# Replacements in a nanobody against a halobacterial sulfate-transporting ATPase

The target was a sulfate-transporting ATPase from Halobacteria.

Target sequence: MRIEATDVRKTYGDVTALDGLSLSIPSGSTFGIIGTNGAGKSTLFRLLVGHDRPDAGTVSVGGVDVTEDGRQVRECVGYLPEHVGFPDGLTGREVLGVHRAIRGLPRDGRTAEAIERVGLTAAEADRRVSGYSNGMCRRLGLATVLLPDPDVLILDEPTAGLDPRGVDEFHAIVEGIATETDATVVFCSHVLGEVERLWDRAAVLHARRVRASGPVDELAAAETEGAAEPDGDEAGETGRDGLRAAFREAVGDDAARRSTADREEVAP

Starting nanobody, numbered sequentially along the chain: QLQLVESGGGLVQAGGSLRLSCTASGSTGAMGWFRQGPGKEREFVAVINSSNGNTYYVDSVKGRFTISRDNAKNTLYLQMNSLKSEDTAVYYCAALSSTPDLLAYWGKGTRVTVSS

A model of the two together, with the target as the first chain:
């Protein structure tokens, strides 16, 4: 499903949360959103899932305006927040059974499919979630989101707090979903390396607006074209470096400096 | 601030019946029952979606327990029939958020004792 946001504004009392945000996410694409907390991500996601309404502009998912039928939008959209919690009296399988039941989904083997798709074993699924690692909880959260077979998948910082192996495992699961289904996958991160490797297109969200958007390759090219005249001794840039430069321009030196430090591992 | 108040617990003989009630101070999405037996961890019993009436039960209570809700009174019920000694527990009412973060707000609990 395609996502369209046009000149979206949202205010909570005196606080402007979105200030003329426009965004287009092609159907079936893998789309990255780069932004820090406070950039407007949480407000954007609430609008995209139909849990809130814009004060101005329009938001549509699959041609459905979220203000006209938010219930229809929520049936098509799976949202995984950065932090998920489950009651301590449930097993992983019971969590999925509760989610299936309260959404009115049929008993057609979808719980077992969701468990398998996120790499949980049957034994792990039958353990109480109070004993799960952060990685297991994140994958269980993704399994709950996958139960209705959503057309749009929104993942908010889904690898935050995972060790490198957990990050790699989660990325492999998401890549499998993107290749095996027609789902539109929106992946939100402040880690530039995740954006550049996994995503066809990206947007930089800063100060309650989209500051740059497009194919990752074109964002890389924009840095090269917008720089001072080449003097012939500058090395060519990869898509990773161009997107990093677009990020620096959008968010300023301190944010870019931190992102550079996070990306630049001393040689392995 | 959501408040949940359970009632209806008591002493009952094996094979007997009890009906538990839970009154919520405000509107809720999904509600359920959990229980904690002596020396055991809290475990799931049943859930109902307030909007569509869909239910889910743990296997050990299927056919014996019935969850229901009166949306006009914001009151959740658990009808417990054919009670067994292993049903002895403190029963907790819970209000559950919608997906994907299945958060719970707990009541103080009501004690059910099944004598054999």
């Amino acid at each position: 499903m395609r996502i369209e946001a046009t000149d979206v504004r949202k205010t909570y009392g005196d606080v402007t949360a979105l200030d003329g945000l426009s965004l287009s996410i092609p159907s079936g694409s893998t789309f990255g959103i780069i932004g820090t907390n406070g950039a407007g991500k949480s407000t954007l996601f609430r609008l995209l899932v139909g849990h809130d309404r814009p004060d101005a502009g329009t938001v549509s998912v699959g041609g459905v305006d979220v203000t006209e039928d938010g219930r229809q939008v929520r049936e098509c959209v799976g949202y995984l927040p950065e932090h998920v919690g489950f009651p301590d009296g449930l097993t992983g399988r019971e969590v999925l059974g509760v989610h299936r039941a309260i959404r009115g989904l049929p008993r057609d083997g979808r719980t077992a499919e969701a468990i398998e798709r996120v790499g949980l074993t049957a034994a792990e699924a039958d353990r109480r979630v109070s004993g799960y690692s952060n990685g297991m909880c994140r994958r269980l959260g993704l399994a709950t989101v996958l139960l209705p077979d959503p057309d749009v998948l929104i993942l908010d910082e889904p690898t935050a707090g995972l060790d490198p192996r957990g990050v790699d495992e989660f990325h492999a699961i998401v890549e499998g979903i993107a290749t095996e289904t027609d789902a539109t996958v929106v992946f939100c991160s402040h880690v530039l390396g995740e954006v550049e490797r996994l995503w066809d297109r990206a947007a930089v969200l800063h100060a309650r607006r989209v500051r740059a958007s497009g194919p990752v390759d074109e964002l890389a090219a924009a840095e090269t074209e917008g720089a001072a005249e080449p003097d012939g001794d500058e090395a060519g840039e990869t898509g990773r470096d161009g997107l990093r430069a677009a990020f620096r321009e959008a968010v300023g030196d301190d944010a870019a400096r931190r992102s550079t430090a996070d990306r630049e591992e001393v040689a392995p | 601030q959501l408040q949940l108040v359970e009632s209806g617990g008591g002493l009952v003989q094996a094979g007997g019946s009890l009906r538990l009630s839970c009154t919520a101070s405000g509107s809720t999405g999904a509600m359920g029952w959990f229980r904690q037996g002596p020396g055991k961890e809290r475990e799931f019993v049943a859930v109902i979606n307030s909007s569509n009436g869909n239910t889910y039960y743990v296997d050990s209570v299927k056919g014996r327990f019935t969850i229901s809700r009166d949306n006009a009174k914001n009151t959740l019920y658990l009808q417990m029939n054919s009670l067994k000694s292993e049903d002895t527990a403190v029963y907790y009412c819970a209000a559950l958020s919608s997906t994907p973060d299945l958060l719970a707000y707990w009541g103080k609990g009501t004690r059910v004792t099944v004598s054999s």

All structures and effects described here were computed predictions, and none was confirmed by experiment.

## Step 1: A30G and T99V

Together, A30G and T99V reduced predicted binding relative to the starting design. Binder A30 in CDR1 had only brushed target I102, and binder T99 in CDR3 had grazed target H99. The variant could not be placed reliably on the target, and such light contacts did not explain the loss. The starting design remained the running best.

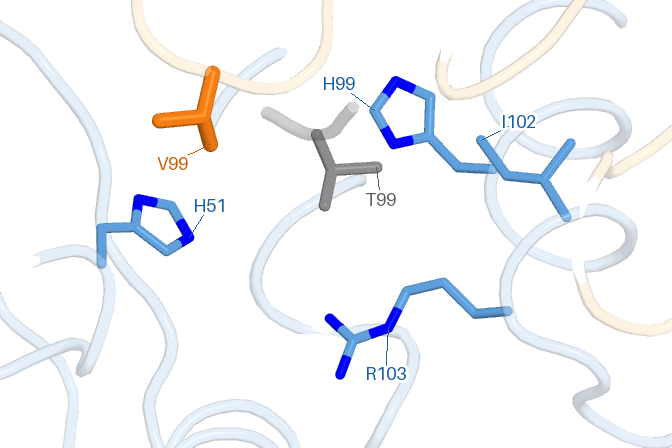
T99V overlaid on the earlier pose, with the old side chain gray, the new one orange, and target H51, H99, I102 and R103 blue. Only one of the repeated predictions is pictured each time, with dashes for its possible hydrogen bonds; the text follows the consensus of the predictions, so the two can differ.

## Step 2: P100V

The modelled interaction got weaker with P100V. This CDR3 proline had rested against target P81 and V145, both nonpolar, whereas the valine variant had no dependable pose. Keeping a small hydrophobic side chain was apparently not enough in this setting, and the replacement was dropped.

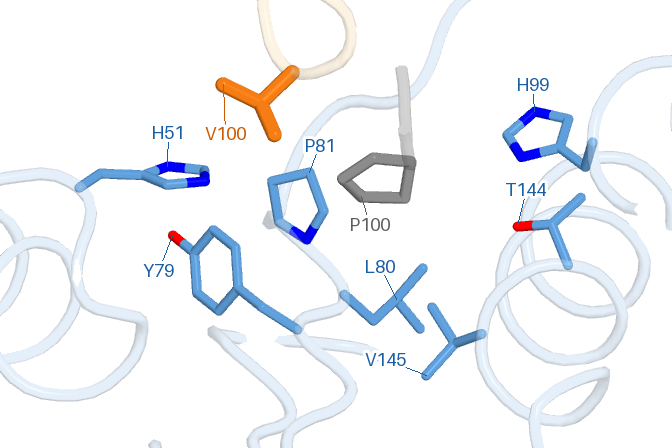
P100V overlaid on the earlier pose, near target P81, H99, T144 and V145.

## Step 3: L96F and L102D

The calculation strongly disfavored L96F with L102D, both in CDR3. Binder L96 had made only glancing contact with target P87 and V98, while L102 had packed against both and shared a main-chain hydrogen bond with target G85. No reliable complex emerged. Burying a carboxylate among nonpolar groups was a plausible cost, though the bulkier phenylalanine may have contributed. Neither replacement was kept.

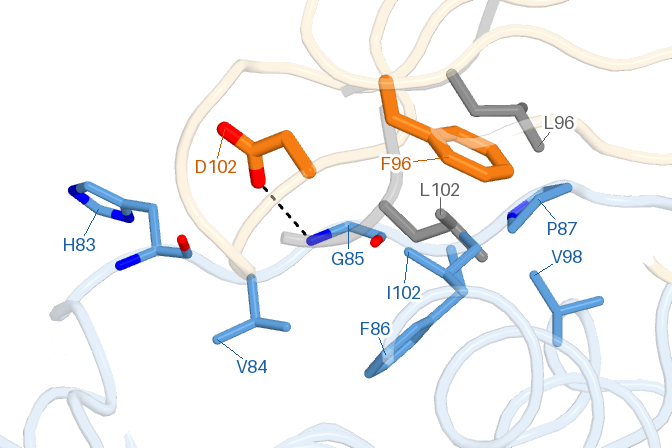
L102D and L96F, with target G85, F86, P87 and V98.

## Step 4: P100S

P100S was predicted to be harmful and was set aside. The variant's position on the target was uncertain. A small, polar serine probably offered target P81 and V145 less nonpolar surface than the proline ring had.

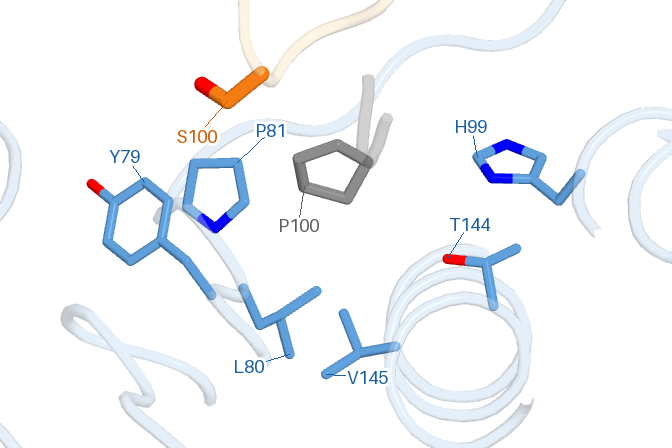
P100S superimposed on the earlier pose, beside target Y79, P81, H99 and V145.

## Step 5: Y56T and L102Y

Predicted binding was much weaker with Y56T and L102Y. Binder Y56, just past CDR2, had lain across target G97, V98 and A101, and binder L102 had also met V98. Threonine may have covered too little of this helix, or tyrosine may have crowded the leucine's site. With no trustworthy pose, the two could not be told apart, and the running best stood.

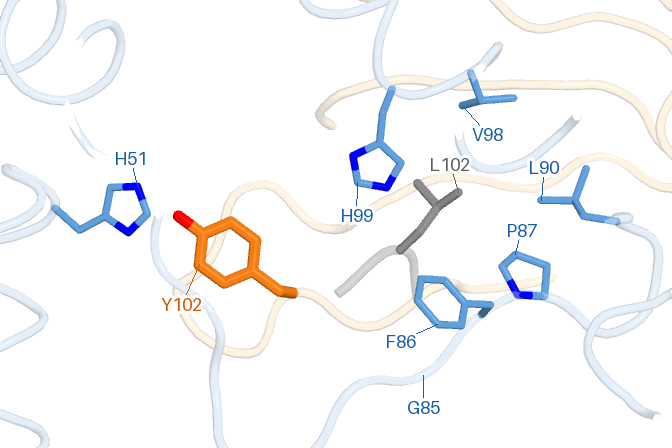
L102Y overlaid on the earlier pose, among target G85, P87, L90 and V98.

## Step 6: P100M

P100M reduced predicted binding and was not retained. The proline's contacts with target P81 and V145 gave way to an uncertain placement. Methionine, although hydrophobic, may have been too long or flexible for this spot.

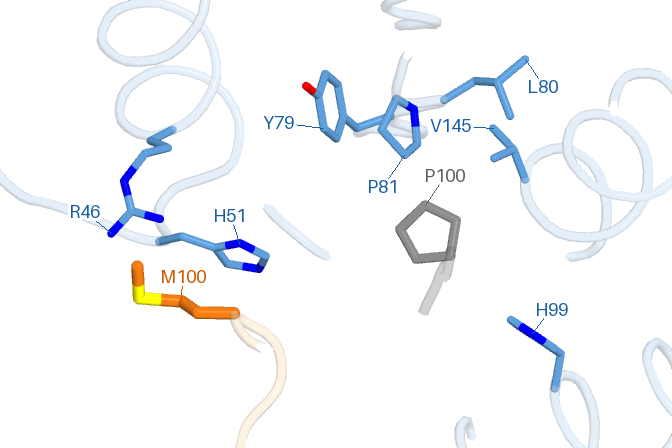
P100M superimposed on the earlier pose, with target H51, Y79, P81 and V145.

## Step 7: T99Y and P100H

The pair T99Y and P100H was disfavored by the calculation. The binder shifted, and its Y99 packed against target R46, V49, H51 and Y79, where threonine had merely grazed target H99. Binder H100 met target Y79 and P81 in place of P81 and V145. The new aromatic contacts apparently did not make up for leaving the earlier arrangement, so the starting design was still the running best.

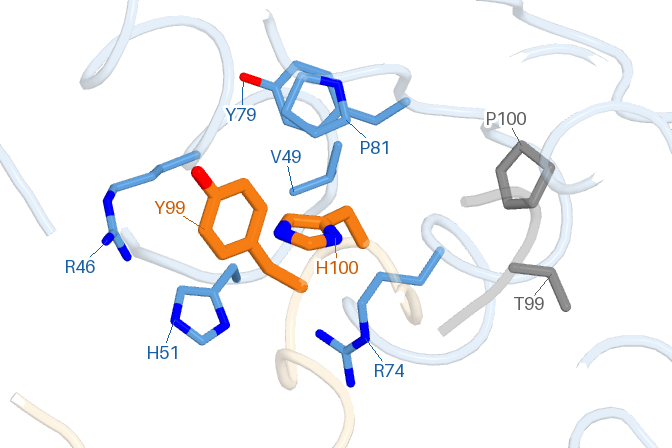
P100H and T99Y near target R46, V49, H51, Y79 and P81, with the old binder overlaid on the new pose.

## Step 8: N49L

With N49L, the modelled interaction got much weaker. Binder N49, at the start of CDR2, had leaned on target I102 and hydrogen-bonded to its backbone. The variant could not be positioned with confidence and was dropped. Leucine's extra bulk and lack of a polar amide were both possible causes.

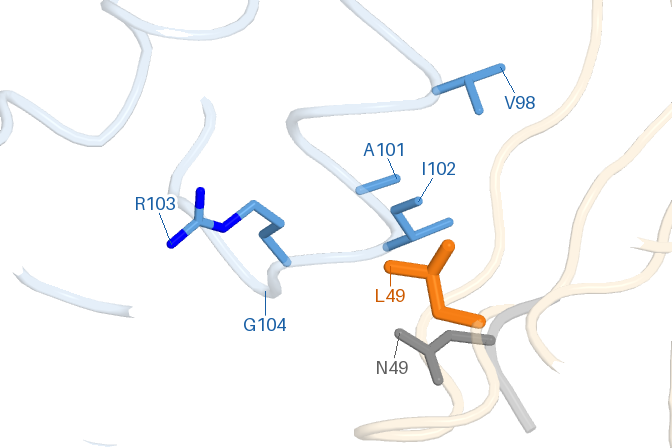
N49L overlaid on the earlier pose, beside target V98, A101 and I102.

## Step 9: L102G

L102G was predicted to be very harmful. Glycine removed the side chain that had packed against target P87 and V98, and no dependable pose remained. It could in principle still bond to the backbone of target G85, so lost hydrophobic packing or a looser loop seemed the likelier explanation. Leucine stayed.

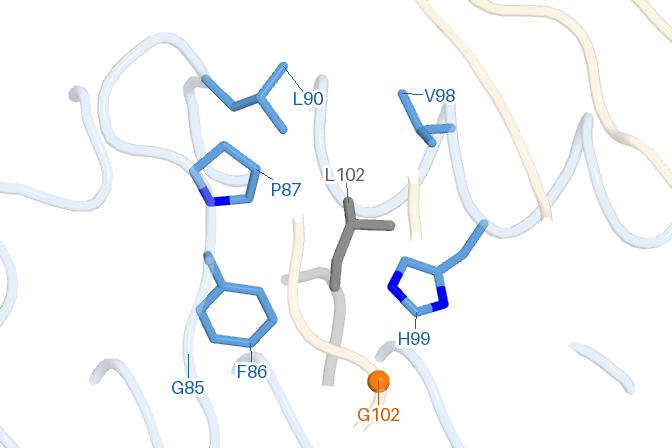
L102G superimposed on the earlier pose, with target G85, P87, V98 and H99.

## Step 10: N49M

N49M greatly reduced predicted binding and was discarded. Methionine could not reproduce the amide's hydrogen bond to target I102, and the placement was again unreliable. Taken with N49L, this suggested that larger nonpolar side chains fitted the position poorly.

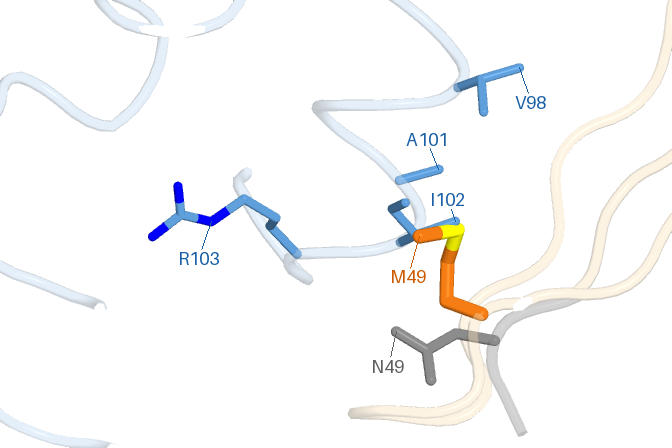
N49M overlaid on the earlier pose, near target V98, A101, I102 and R103.

## Step 11: D101N

D101N improved predicted binding. In CDR3, the aspartate had only skimmed target V84 and G85. Asparagine hydrogen-bonded to the backbone of target H83 and G85 and packed against V84, while binder P100 gained a backbone hydrogen bond to target H99. Unlike a carboxylate, an amide can donate hydrogen bonds to backbone carbonyls, which probably suited this target loop. The variant became the running best.

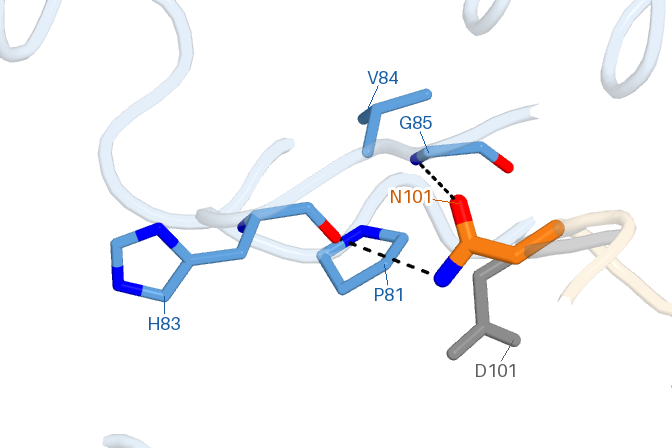
D101N, with target P81, H83, V84 and G85.

## Step 12: P100V and L103P

Adding P100V and L103P to the new running best made predicted binding much weaker. Binder P100 had packed against target P81 and V145, with backbone hydrogen bonds to H99 and T144, and binder L103 had rested on target G85. The variant had no reliable pose. A proline at 103 may have distorted CDR3 by restricting its backbone, but its effect was not isolated. The pair was not kept.

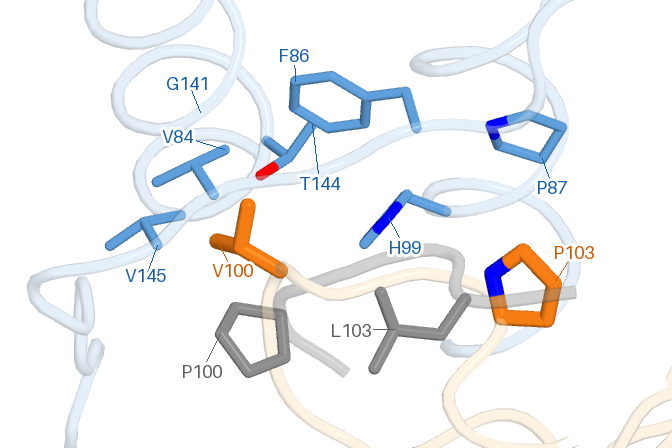
P100V and L103P, with target V84, P87, H99, T144 and V145.

## Step 13: N49L and L103I

N49L combined with L103I was strongly disfavored by the calculation. The replaced residues had contacted target I102 and G85, respectively, and the new complex was too uncertain to read. N49L had been enough for a large predicted loss in step 8, so little could be concluded about L103I. Both were set aside.

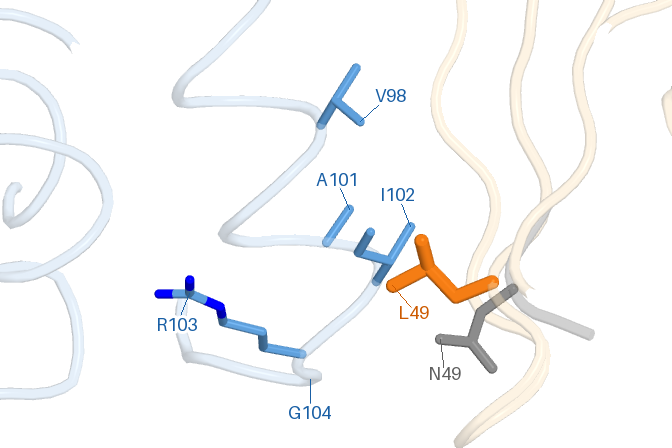
N49L superimposed on the earlier pose, among target A101, I102, R103 and G104.

## Step 14: T99S and P100V

The modelled interaction got stronger with T99S and P100V. Binder S99 made a backbone hydrogen bond to target H99, which threonine had only brushed. Binder V100 kept the contact with target P81 and the bond to H99, packed against G141 instead of V145, and gave up the bond to T144. Binder N101 gained packing against target G85. In exchange, binder N54 and L102 lost their hydrogen bonds to target A101 and G85, respectively, and binder W106 no longer packed against target P87.

Both replacements were carried forward. P100V alone had been disfavored in the starting design, so its effect appeared to depend on its neighbors, whether S99, N101 or both.

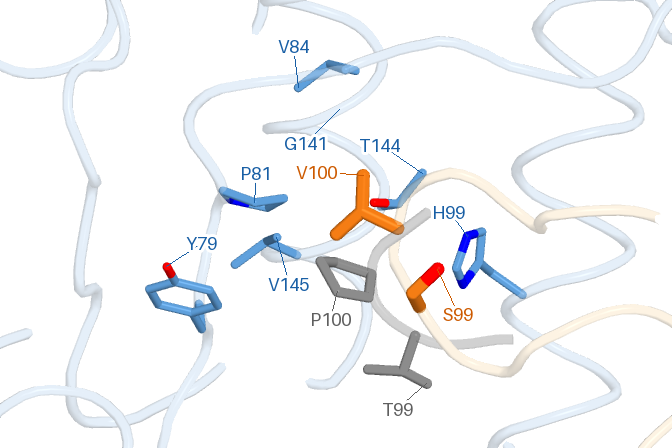
P100V and T99S, with target P81, H99, G141, T144 and V145.

## Step 15: N52G

N52G was predicted to be helpful. This CDR2 asparagine had originally hydrogen-bonded to the backbone of target I102, but in the running best it only skimmed target A101 through G104. Glycine made no consistent contact. Binder N49 and S99 also lost their hydrogen bonds to target I102 and H99, respectively, and binder L102 lost packing against target V95. The contacts did not explain the gain, though glycine may have eased the CDR2 turn. N52G joined the running best.

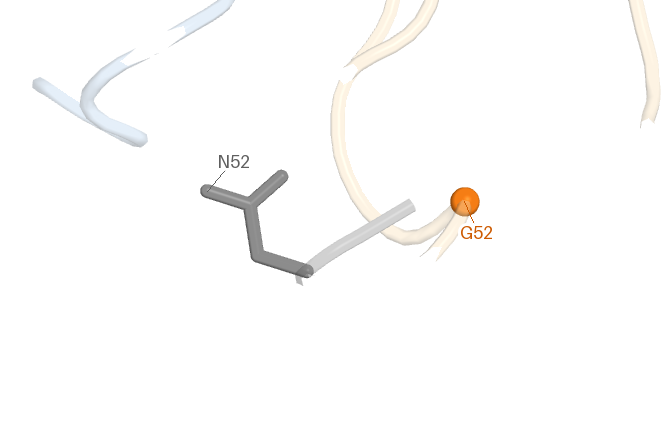
N52G, with the old binder overlaid on the new pose and no target residue near enough to draw.

## Step 16: N54H

Predicted binding was essentially unchanged by N54H. Histidine at this CDR2 position lay against target A101 and G104 just as asparagine had, suggesting room for a ring but little to gain from one. The running best kept N54.

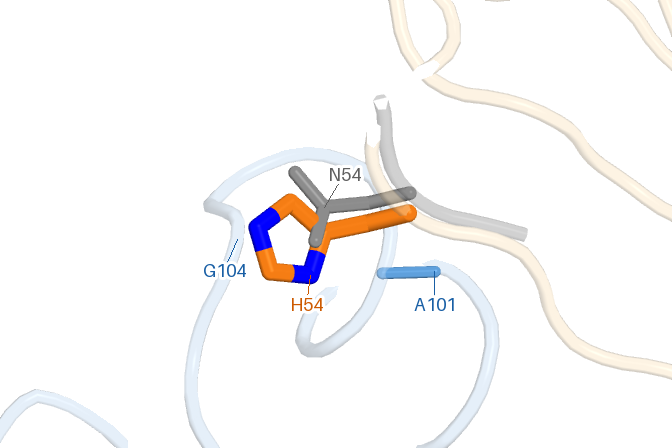
N54H, beside target A101 and G104.

## Step 17: N101L and L102W

N101L with L102W sharply reduced predicted binding. Binder L101 lacked the amide's hydrogen bonds to target H83 and G85 and only grazed G85 and H99. Binder W102 sat against target G85 and F86, leaving the leucine's site on P87, V98 and H99. Binder V100 also lost its bond to target H99 and its packing against G141, and binder N54 lost its packing against target A101. Missing hydrogen bonds and an oversized ring could each have contributed, and neither replacement was kept.

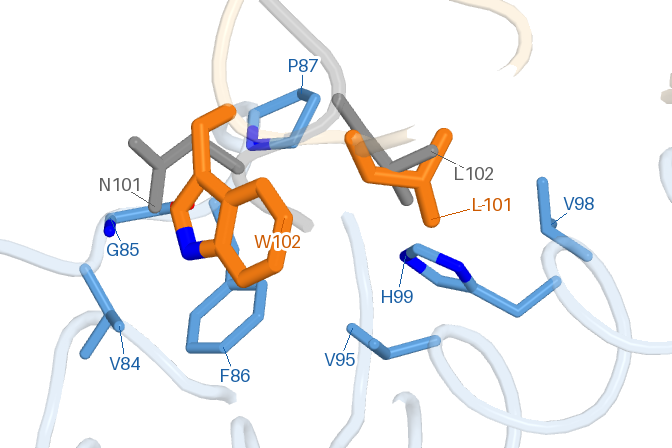
L102W and N101L, with target G85, F86, P87, V98 and H99.

## The final design and what the predictions favored

The overall best design came from step 15 and carried N52G, T99S, P100V and D101N. Its predicted binding was much stronger than that of the start, and its interface was modelled with confidence.

Final sequence: QLQLVESGGGLVQAGGSLRLSCTASGSTGAMGWFRQGPGKEREFVAVINSSGGNTYYVDSVKGRFTISRDNAKNTLYLQMNSLKSEDTAVYYCAALSSSVNLLAYWGKGTRVTVSS

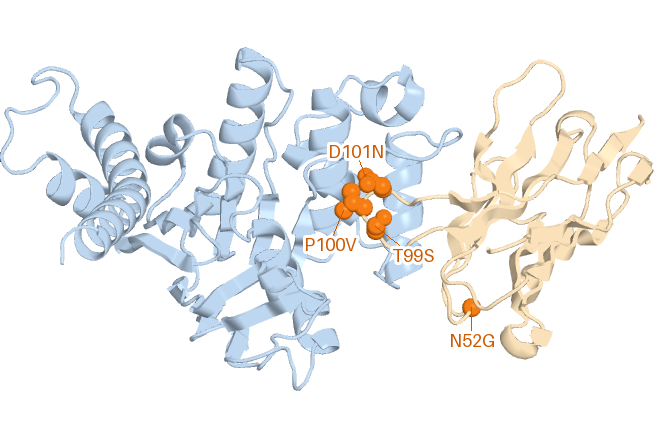
The final complex, with the target pale blue, the binder pale orange, and side chains that differ from the start as orange spheres.

In CDR3, the predictions favored a neutral amide at binder position 101 to bond with the backbone of target H83 and G85, and leucine at 102 against target P87, V98 and H99. Position 100 suited a compact nonpolar residue against target P81, with valine favored over proline only alongside S99 and N101. In CDR2, they favored asparagine at 49 beside target I102 and glycine at 52, while 54 accepted asparagine or histidine.

The framework carried much of the remaining modelled interface. Binder F34, F44, V47 and Y56 laid aromatic and aliphatic surface over the region around target L90 and V98, and binder E41 formed a salt bridge with target R128. None of these was replaced alone, so their roles were inferred from contacts.

The clearest things to avoid, by the calculation, were leucine or methionine at 49, glycine at 102 and, less severely, serine or methionine at 100. Variants with an acidic or aromatic residue at 102, leucine at 101 or proline at 103 were also strongly disfavored, although each carried a second replacement.